Substitutions in a nanobody against NADH-quinone oxidoreductase subunit C

The target was NADH-quinone oxidoreductase subunit C from Planctomycetota, or possibly one domain of it.

Target sequence: MPANYFVPLQQKFGDAVRVEEFRDNLRVIVTAEKIYAVLTTLKDQFGFNMLADLAGIDYLGYPDATDRFAVVYVLMNANTAERIFVKTYVNDPDPELPTVTNLWRGADWMEREVFDMFGITFPGHPDLRRILMPTEFTSFPLRKDYPLRGSGERHNFEKLTRAEG

Starting nanobody: QVQLVESGGGLVQAGGSLRLSCAASGRTSSIDAMAWFRQAPGKEREFVAAVYWNGRTYYADSVKGRFTISRDNAKNTVFLQMNSLKPEDTAVYYCAAADRSKGPSIKSGDGYWGQGTQVTVSS

Folding the sequences together gives this model.
């Protein structure tokens, strides 16, 4: 399917939006500042009415990475079956992205999962709290720098970051 | 409201395999994620593996490549296939479950935990 959304996105958002080709997929890379507006445009103007997935990535230790974290949004147009991957980068010390629970109700759980594992926060989320990690765990288990040099949690729960690699 | 029962633990020699099961009963329709934790004598309880509602799995670095978590949603049962076992894997393994409906939070010791199953790996 031709990517009929890309030219209008670049016309509206300029350098905040770029496209990268990865094997059989296009990835729309968006700055954190414009991510909410871009996602809104994709939903409202190009029919991406489903959020199929929302996943976090920790790039610590990747040789070519210039950013610490990413969040990938997998959007789907239920009428055309078209899928699009939208990626944005966020960094320490306070990695955060605006919630998209107002765009897709399914984002509620997915943002909580990312928070639980990576510590990326989502301002505007109605109830951002941990899911599986006990309250005595003050660390985020999929952060790769923890606990390499300290007394805290020593486990990284990486699976999806290898698939990105 | 939810009860978790672990099974499948036991004694195994290094290099061997075990498969743990955790069966959830009661108000299981609210369970959206399940996990395994373990606690060795004299050590803090540590994360092992988790599976979320969307099928996504996570593993501690110490078990990645050797352990596989899976879930049978029809029965609300989670499994931990443990291969290439080492003496360092010796611990009580605890199952945990998450409820995301209507705003509950998970608290250590107060949430949905099983009573544990002992895994002992001999040299």

All structures and binding effects described here were computed, not measured.

The first step was I106→L in the nanobody's CDR3 (numbering runs sequentially along each chain). The isoleucine only grazed target I131 and L132. The calculation favored the substitution, and it was kept. Leucine lay against target P134, E136 and F137, with a backbone hydrogen bond to E136, so a side chain that branches farther out probably fitted this loop better. Binder K64 also came near the like-charged target K144.

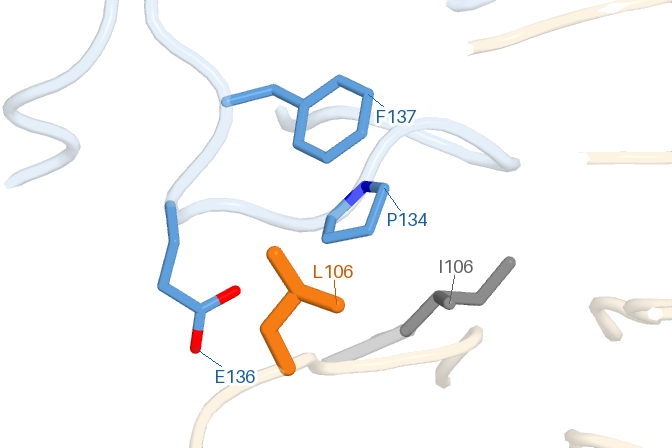
I106→L by target P134, E136 and F137, with the old binder laid onto the new pose, the old side chain gray, the new one orange and target residues blue. Here and below, any dashes link polar atoms that lie close in one sampled model; the text goes by what most predictions agree on, which may be fewer bonds.

R56→N, in CDR2, replaced an arginine that formed salt bridges with target D53 and E113 and a hydrogen bond to the backbone of target L54. It was expected to hurt and was dropped. The binder could not be placed reliably, presumably because a short, neutral amide cannot bridge those acids.

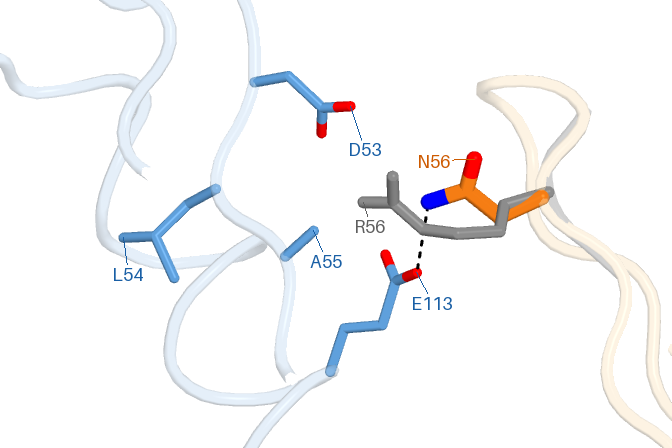
R56→N with target D53, L54, A55 and E113.

Next came Y52→T + L106→I. In CDR2, Y52 sat among target E113, M117, I131 and L132 and hydrogen-bonded to D116, while L106 lay along the target's P134, E136 and F137. The pair was predicted to be severely damaging and gave no trustworthy pose. Losing the ring may have mattered, but the earlier gain at 106 was undone too, so the effects could not be separated.

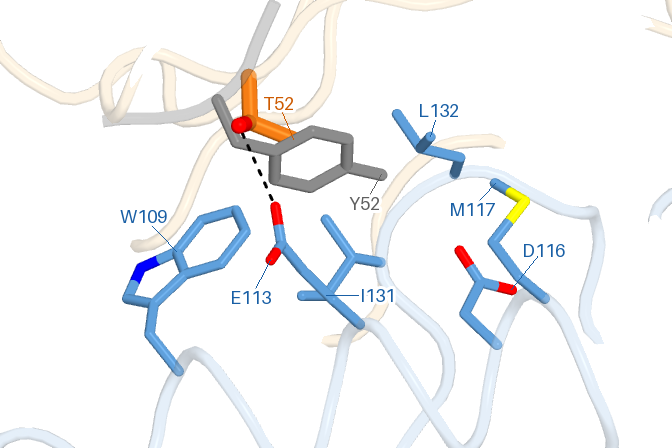
Y52→T amid target W109, E113, D116, M117, I131 and L132.

S105→M removed a CDR3 serine that hydrogen-bonded to target E136. By the model, this variant was less likely to bind than the best design so far. Methionine found no stable partner, the pose shifted, and hydrogen bonds were lost between binder N54 and target E113 and, through the backbone, binder K107 and target E136. A small polar residue seemed better suited beside that glutamate.

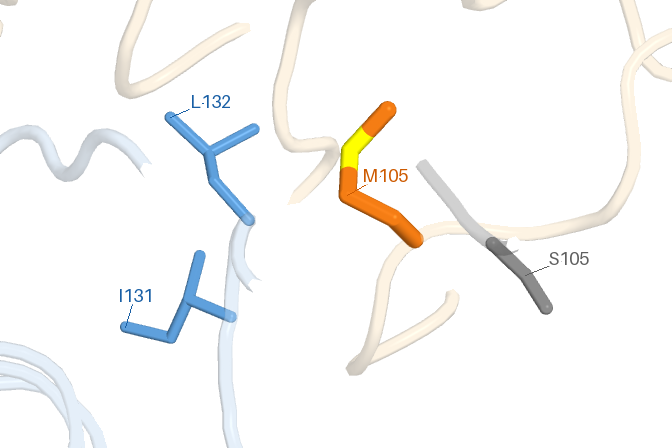
S105→M near target I131 and L132, with the old binder laid onto the new pose.

A98→P altered a CDR3 alanine resting on target I131 and L132. The calculation strongly disfavored it, and no dependable complex emerged. Proline restricts the backbone and lacks an amide hydrogen, so it may have distorted the base of the loop.

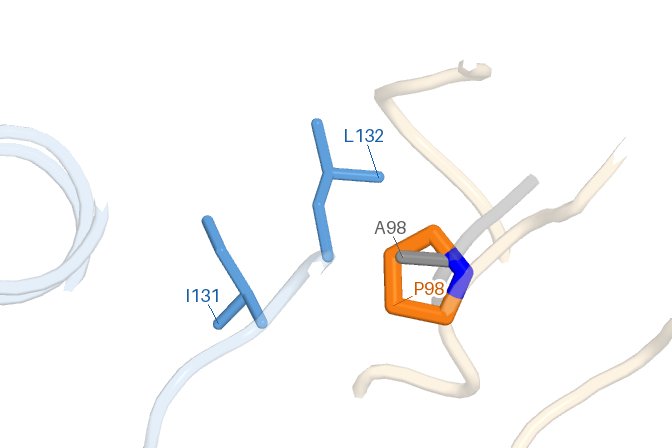
A98→P beside target I131 and L132.

Y52→D put an acid in place of the ring that contacted target E113, D116, M117, I131 and L132. The model judged this design far less likely to bind and could not settle on a pose. A carboxylate would probably be repelled by the two target acids while leaving the hydrophobic residues uncovered.

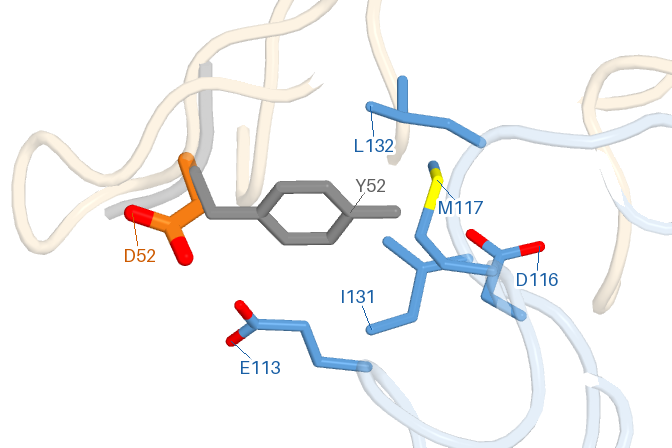
Y52→D among target E113, D116, M117, I131 and L132, with the variant laid onto the earlier pose.

In CDR1, D32→K reversed the charge of a residue that leaned on target W109. This was expected to hurt badly. The binder's position became uncertain, leaving no contacts to show whether lysine's charge or its length was responsible.

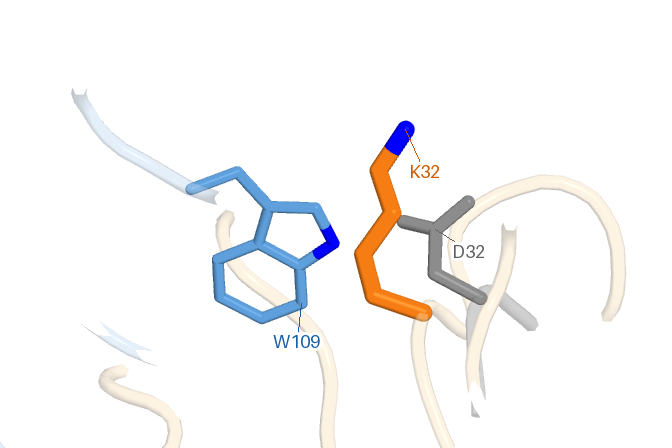
D32→K next to target W109.

A33→V enlarged the neighboring CDR1 residue, which touched target L132. It was predicted to be damaging. Valine still met L132, as binder F37 and F47 now did, but F47 left target M117, and binder Y52 lost target I131 and its hydrogen bond to D116. The extra bulk apparently disturbed the surrounding fit.

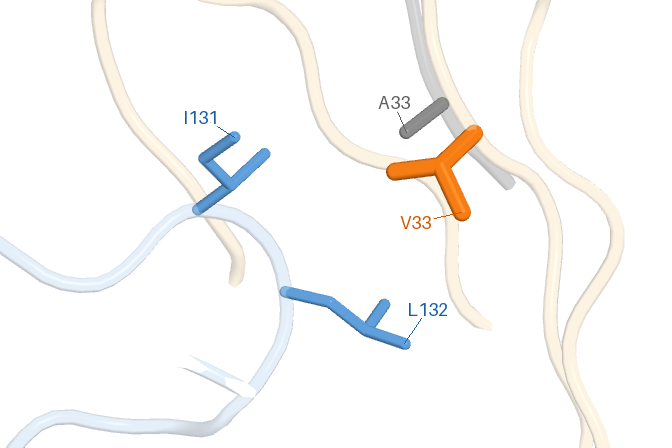
A33→V with target I131 and L132.

Y52→F + S101→E was then made on the best design so far, which still carried only I106→L. Y52 had its ring on the target patch around M117 and its hydroxyl on target D116, while S101 in CDR3 made a backbone hydrogen bond to target R129. The combination was predicted to be advantageous, and both substitutions were carried forward.

F52 retained the ring contacts without the D116 bond, and E101 added a salt bridge to R129 while keeping the backbone bond. Binder Y58 gained target F118, although binder F47 lost target M117 and binder N54 lost its bond to target E113. Either a more hydrophobic ring or the new charge pair could explain the gain, and this step alone could not distinguish them.

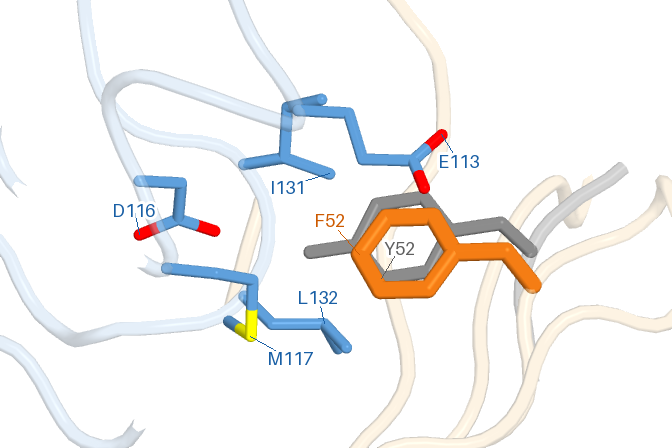
Y52→F against target E113, D116, M117, I131 and L132.

S108→T changed a CDR3 serine with no lasting target contact. It was predicted to be tolerated, without real gain, so serine stayed. Threonine also made no steady contact, which probably left its added methyl group little to do.

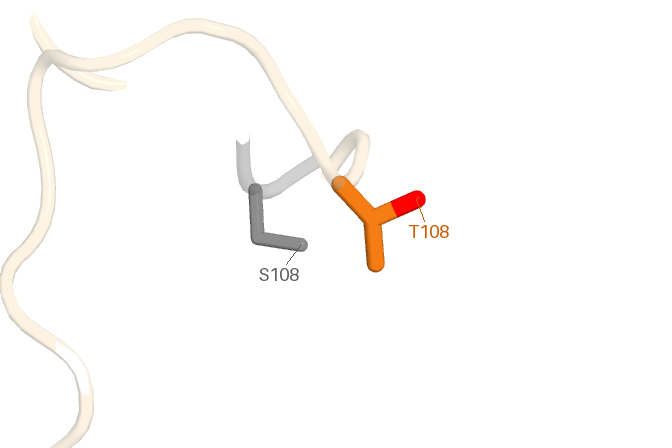
S108→T, with no target residue close enough to draw.

Y59→E exchanged a CDR2 tyrosine that only brushed target L142. The substitution was expected to help and joined the best design so far. Glutamate made equally little contact, but binder F47, in the framework, now settled onto target M117 and L142. The predicted benefit may therefore have been indirect, as the contacts of position 59 itself did not explain it.

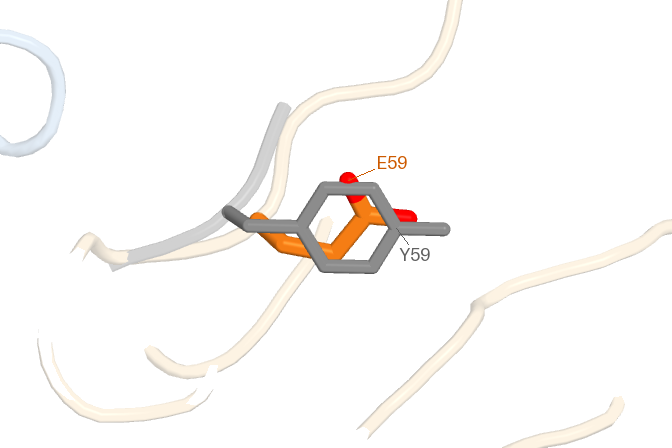
Y59→E, with no target residue within drawing distance.

Y58→W + E101→D followed. In CDR2, Y58 hydrogen-bonded to target E113 and pressed against E113, M117, F118 and L142. Binder E101 by now showed only its backbone bond to target R129. The calculation disfavored the pair. D101 kept that bond and W58 still bonded to E113, but the indole packed only against L142, which binder F47 lost. A poor fit of the larger ring was plausible, though neither substitution was tried alone.

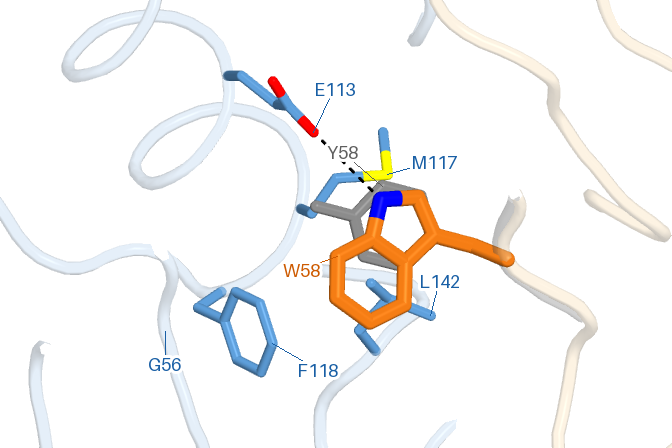
Y58→W with target G56, E113, M117, F118 and L142.

F52→Y returned the hydroxyl to the ring lying on target E113, M117, I131 and L132. Binding became less likely, by the model, and phenylalanine stayed. Tyrosine regained the bond to target D116 and reached W109 but left M117, while binder F47 lost target L142 and binder Y58 lost target F118. This isolated a preference for phenylalanine in this background and suggested that the hydrophobic fit was worth more than the hydrogen bond.

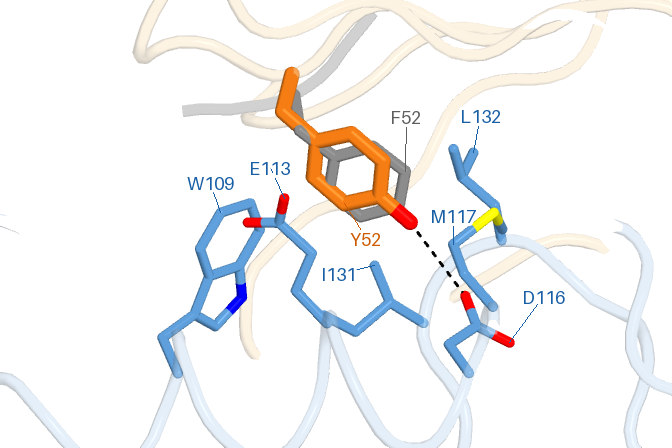
F52→Y amid target W109, E113, D116, M117, I131 and L132.

D32→G took away the CDR1 side chain resting on target W109. It was expected to hurt. Glycine scarcely reached the tryptophan and may also have loosened the loop. Together with the lysine result, this suggested a need for a compact side chain, perhaps an acidic one.

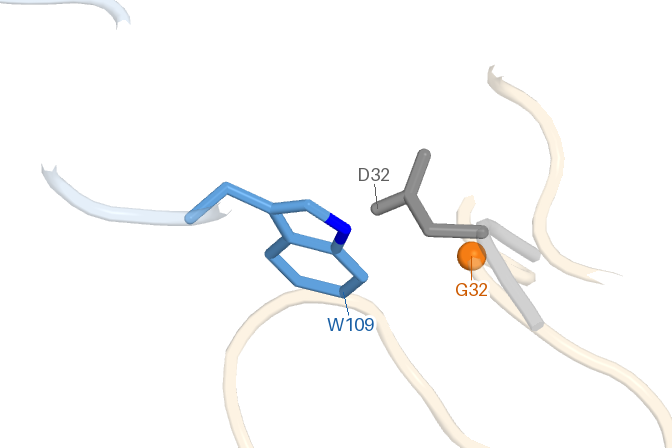
D32→G beside target W109.

S108→T was tried again, now with E59 present and the serine still lacking a steady partner. The calculation was essentially indifferent, and the substitution was not kept. Threonine stayed unengaged, and a backbone hydrogen bond between binder K107 and target E136 appeared without evident benefit.

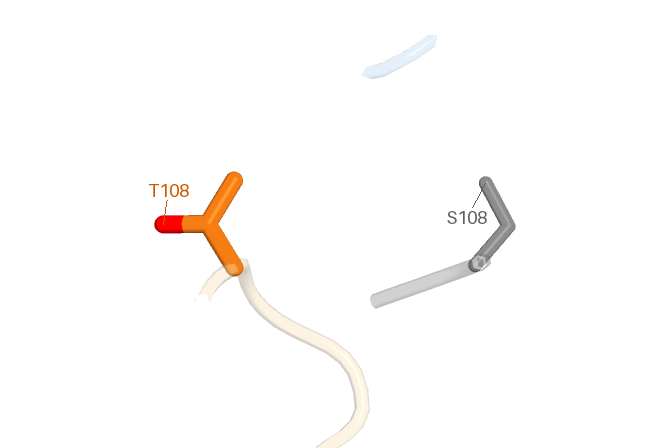
S108→T, with the old binder laid onto the new pose and no target residue near enough to draw.

T57→I replaced a CDR2 threonine that had no persistent hold on the target. The design was about as likely to bind as before, by the model, so threonine remained. Isoleucine found no partner either. Binder K107 gained its backbone bond to target E136 while binder Y58 lost target F118, changes that may have been minor or offsetting.

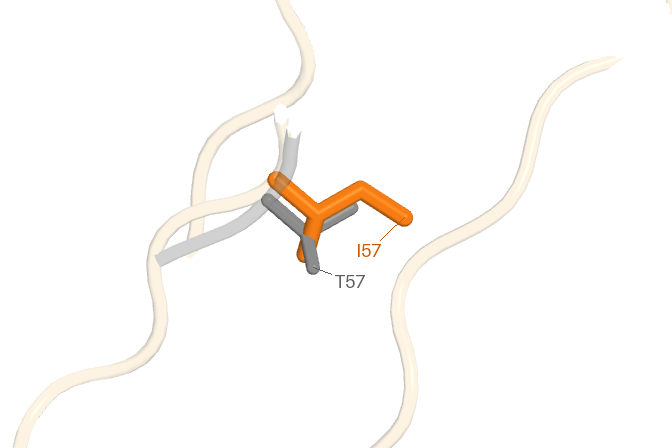
T57→I, with no target residue close enough to show.

F52→L put an aliphatic side chain in place of the ring spanning target E113, M117, I131 and L132. It was predicted to be damaging and was set aside. Leucine touched only E113, and binder F47, R56 and Y58 lost their contacts with target L142, L54 and F118, respectively. Hydrophobicity alone appeared insufficient without the reach of a flat ring.

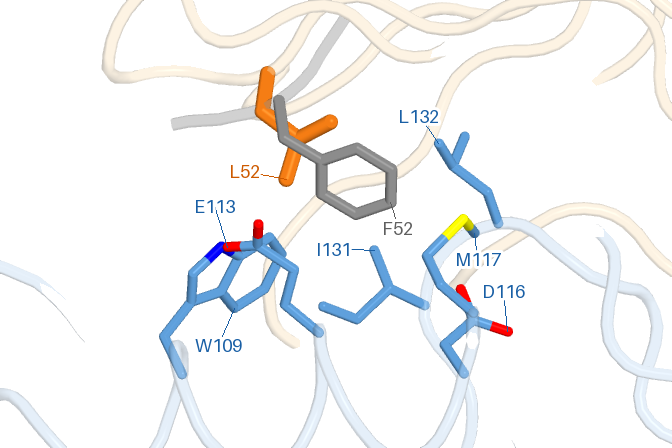
F52→L among target W109, E113, D116, M117, I131 and L132.

The best design overall carried Y52→F + Y59→E + S101→E + I106→L. By the model it was far more likely to bind than the starting nanobody, although its interface was predicted with only moderate confidence.

Final nanobody: QVQLVESGGGLVQAGGSLRLSCAASGRTSSIDAMAWFRQAPGKEREFVAAVFWNGRTYEADSVKGRFTISRDNAKNTVFLQMNSLKPEDTAVYYCAAADREKGPSLKSGDGYWGQGTQVTVSS

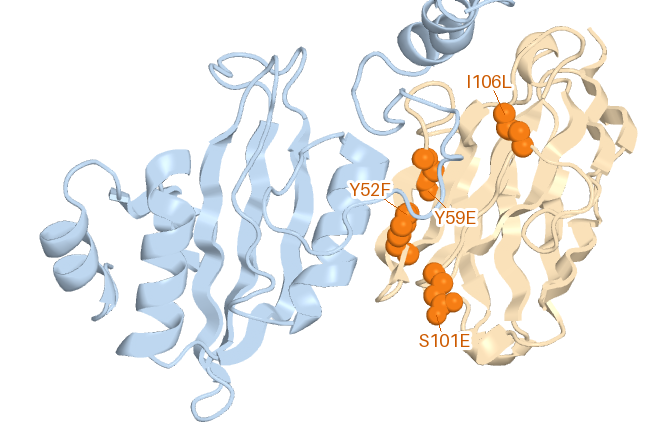
The whole final complex, with the target pale blue, the binder pale orange and the side chains that differ from the start as orange spheres.

Against this target, the predictions favored a binder that covered the hydrophobic surface around target M117, I131, L132 and L142 while pairing with the nearby acids. On the binder, that meant phenylalanine at 52, arginine at 56 for target D53 and E113, and probably tyrosine at 58. Small alanines at 33 and 98 suited the close approach to target L132, and aspartate at 32 suited target W109, which binder W53 and R100 also touched. Leucine at 106 and serine at 105 were preferred along the target loop bearing E136, and the binder's framework residues F37, F47 and W113 added packing but were never varied. Glutamate was favored at 59 for unclear reasons, and at 101 only as part of a pair, while the substitutions at 57 and 108 made little difference.

The predictions argued most strongly against an acid at binder position 52, lysine at 32 and proline at 98. They also disfavored removing the ring at 52 or restoring its hydroxyl, shortening and neutralizing R56, stripping 32 to glycine, and adding bulk at 33 or 105.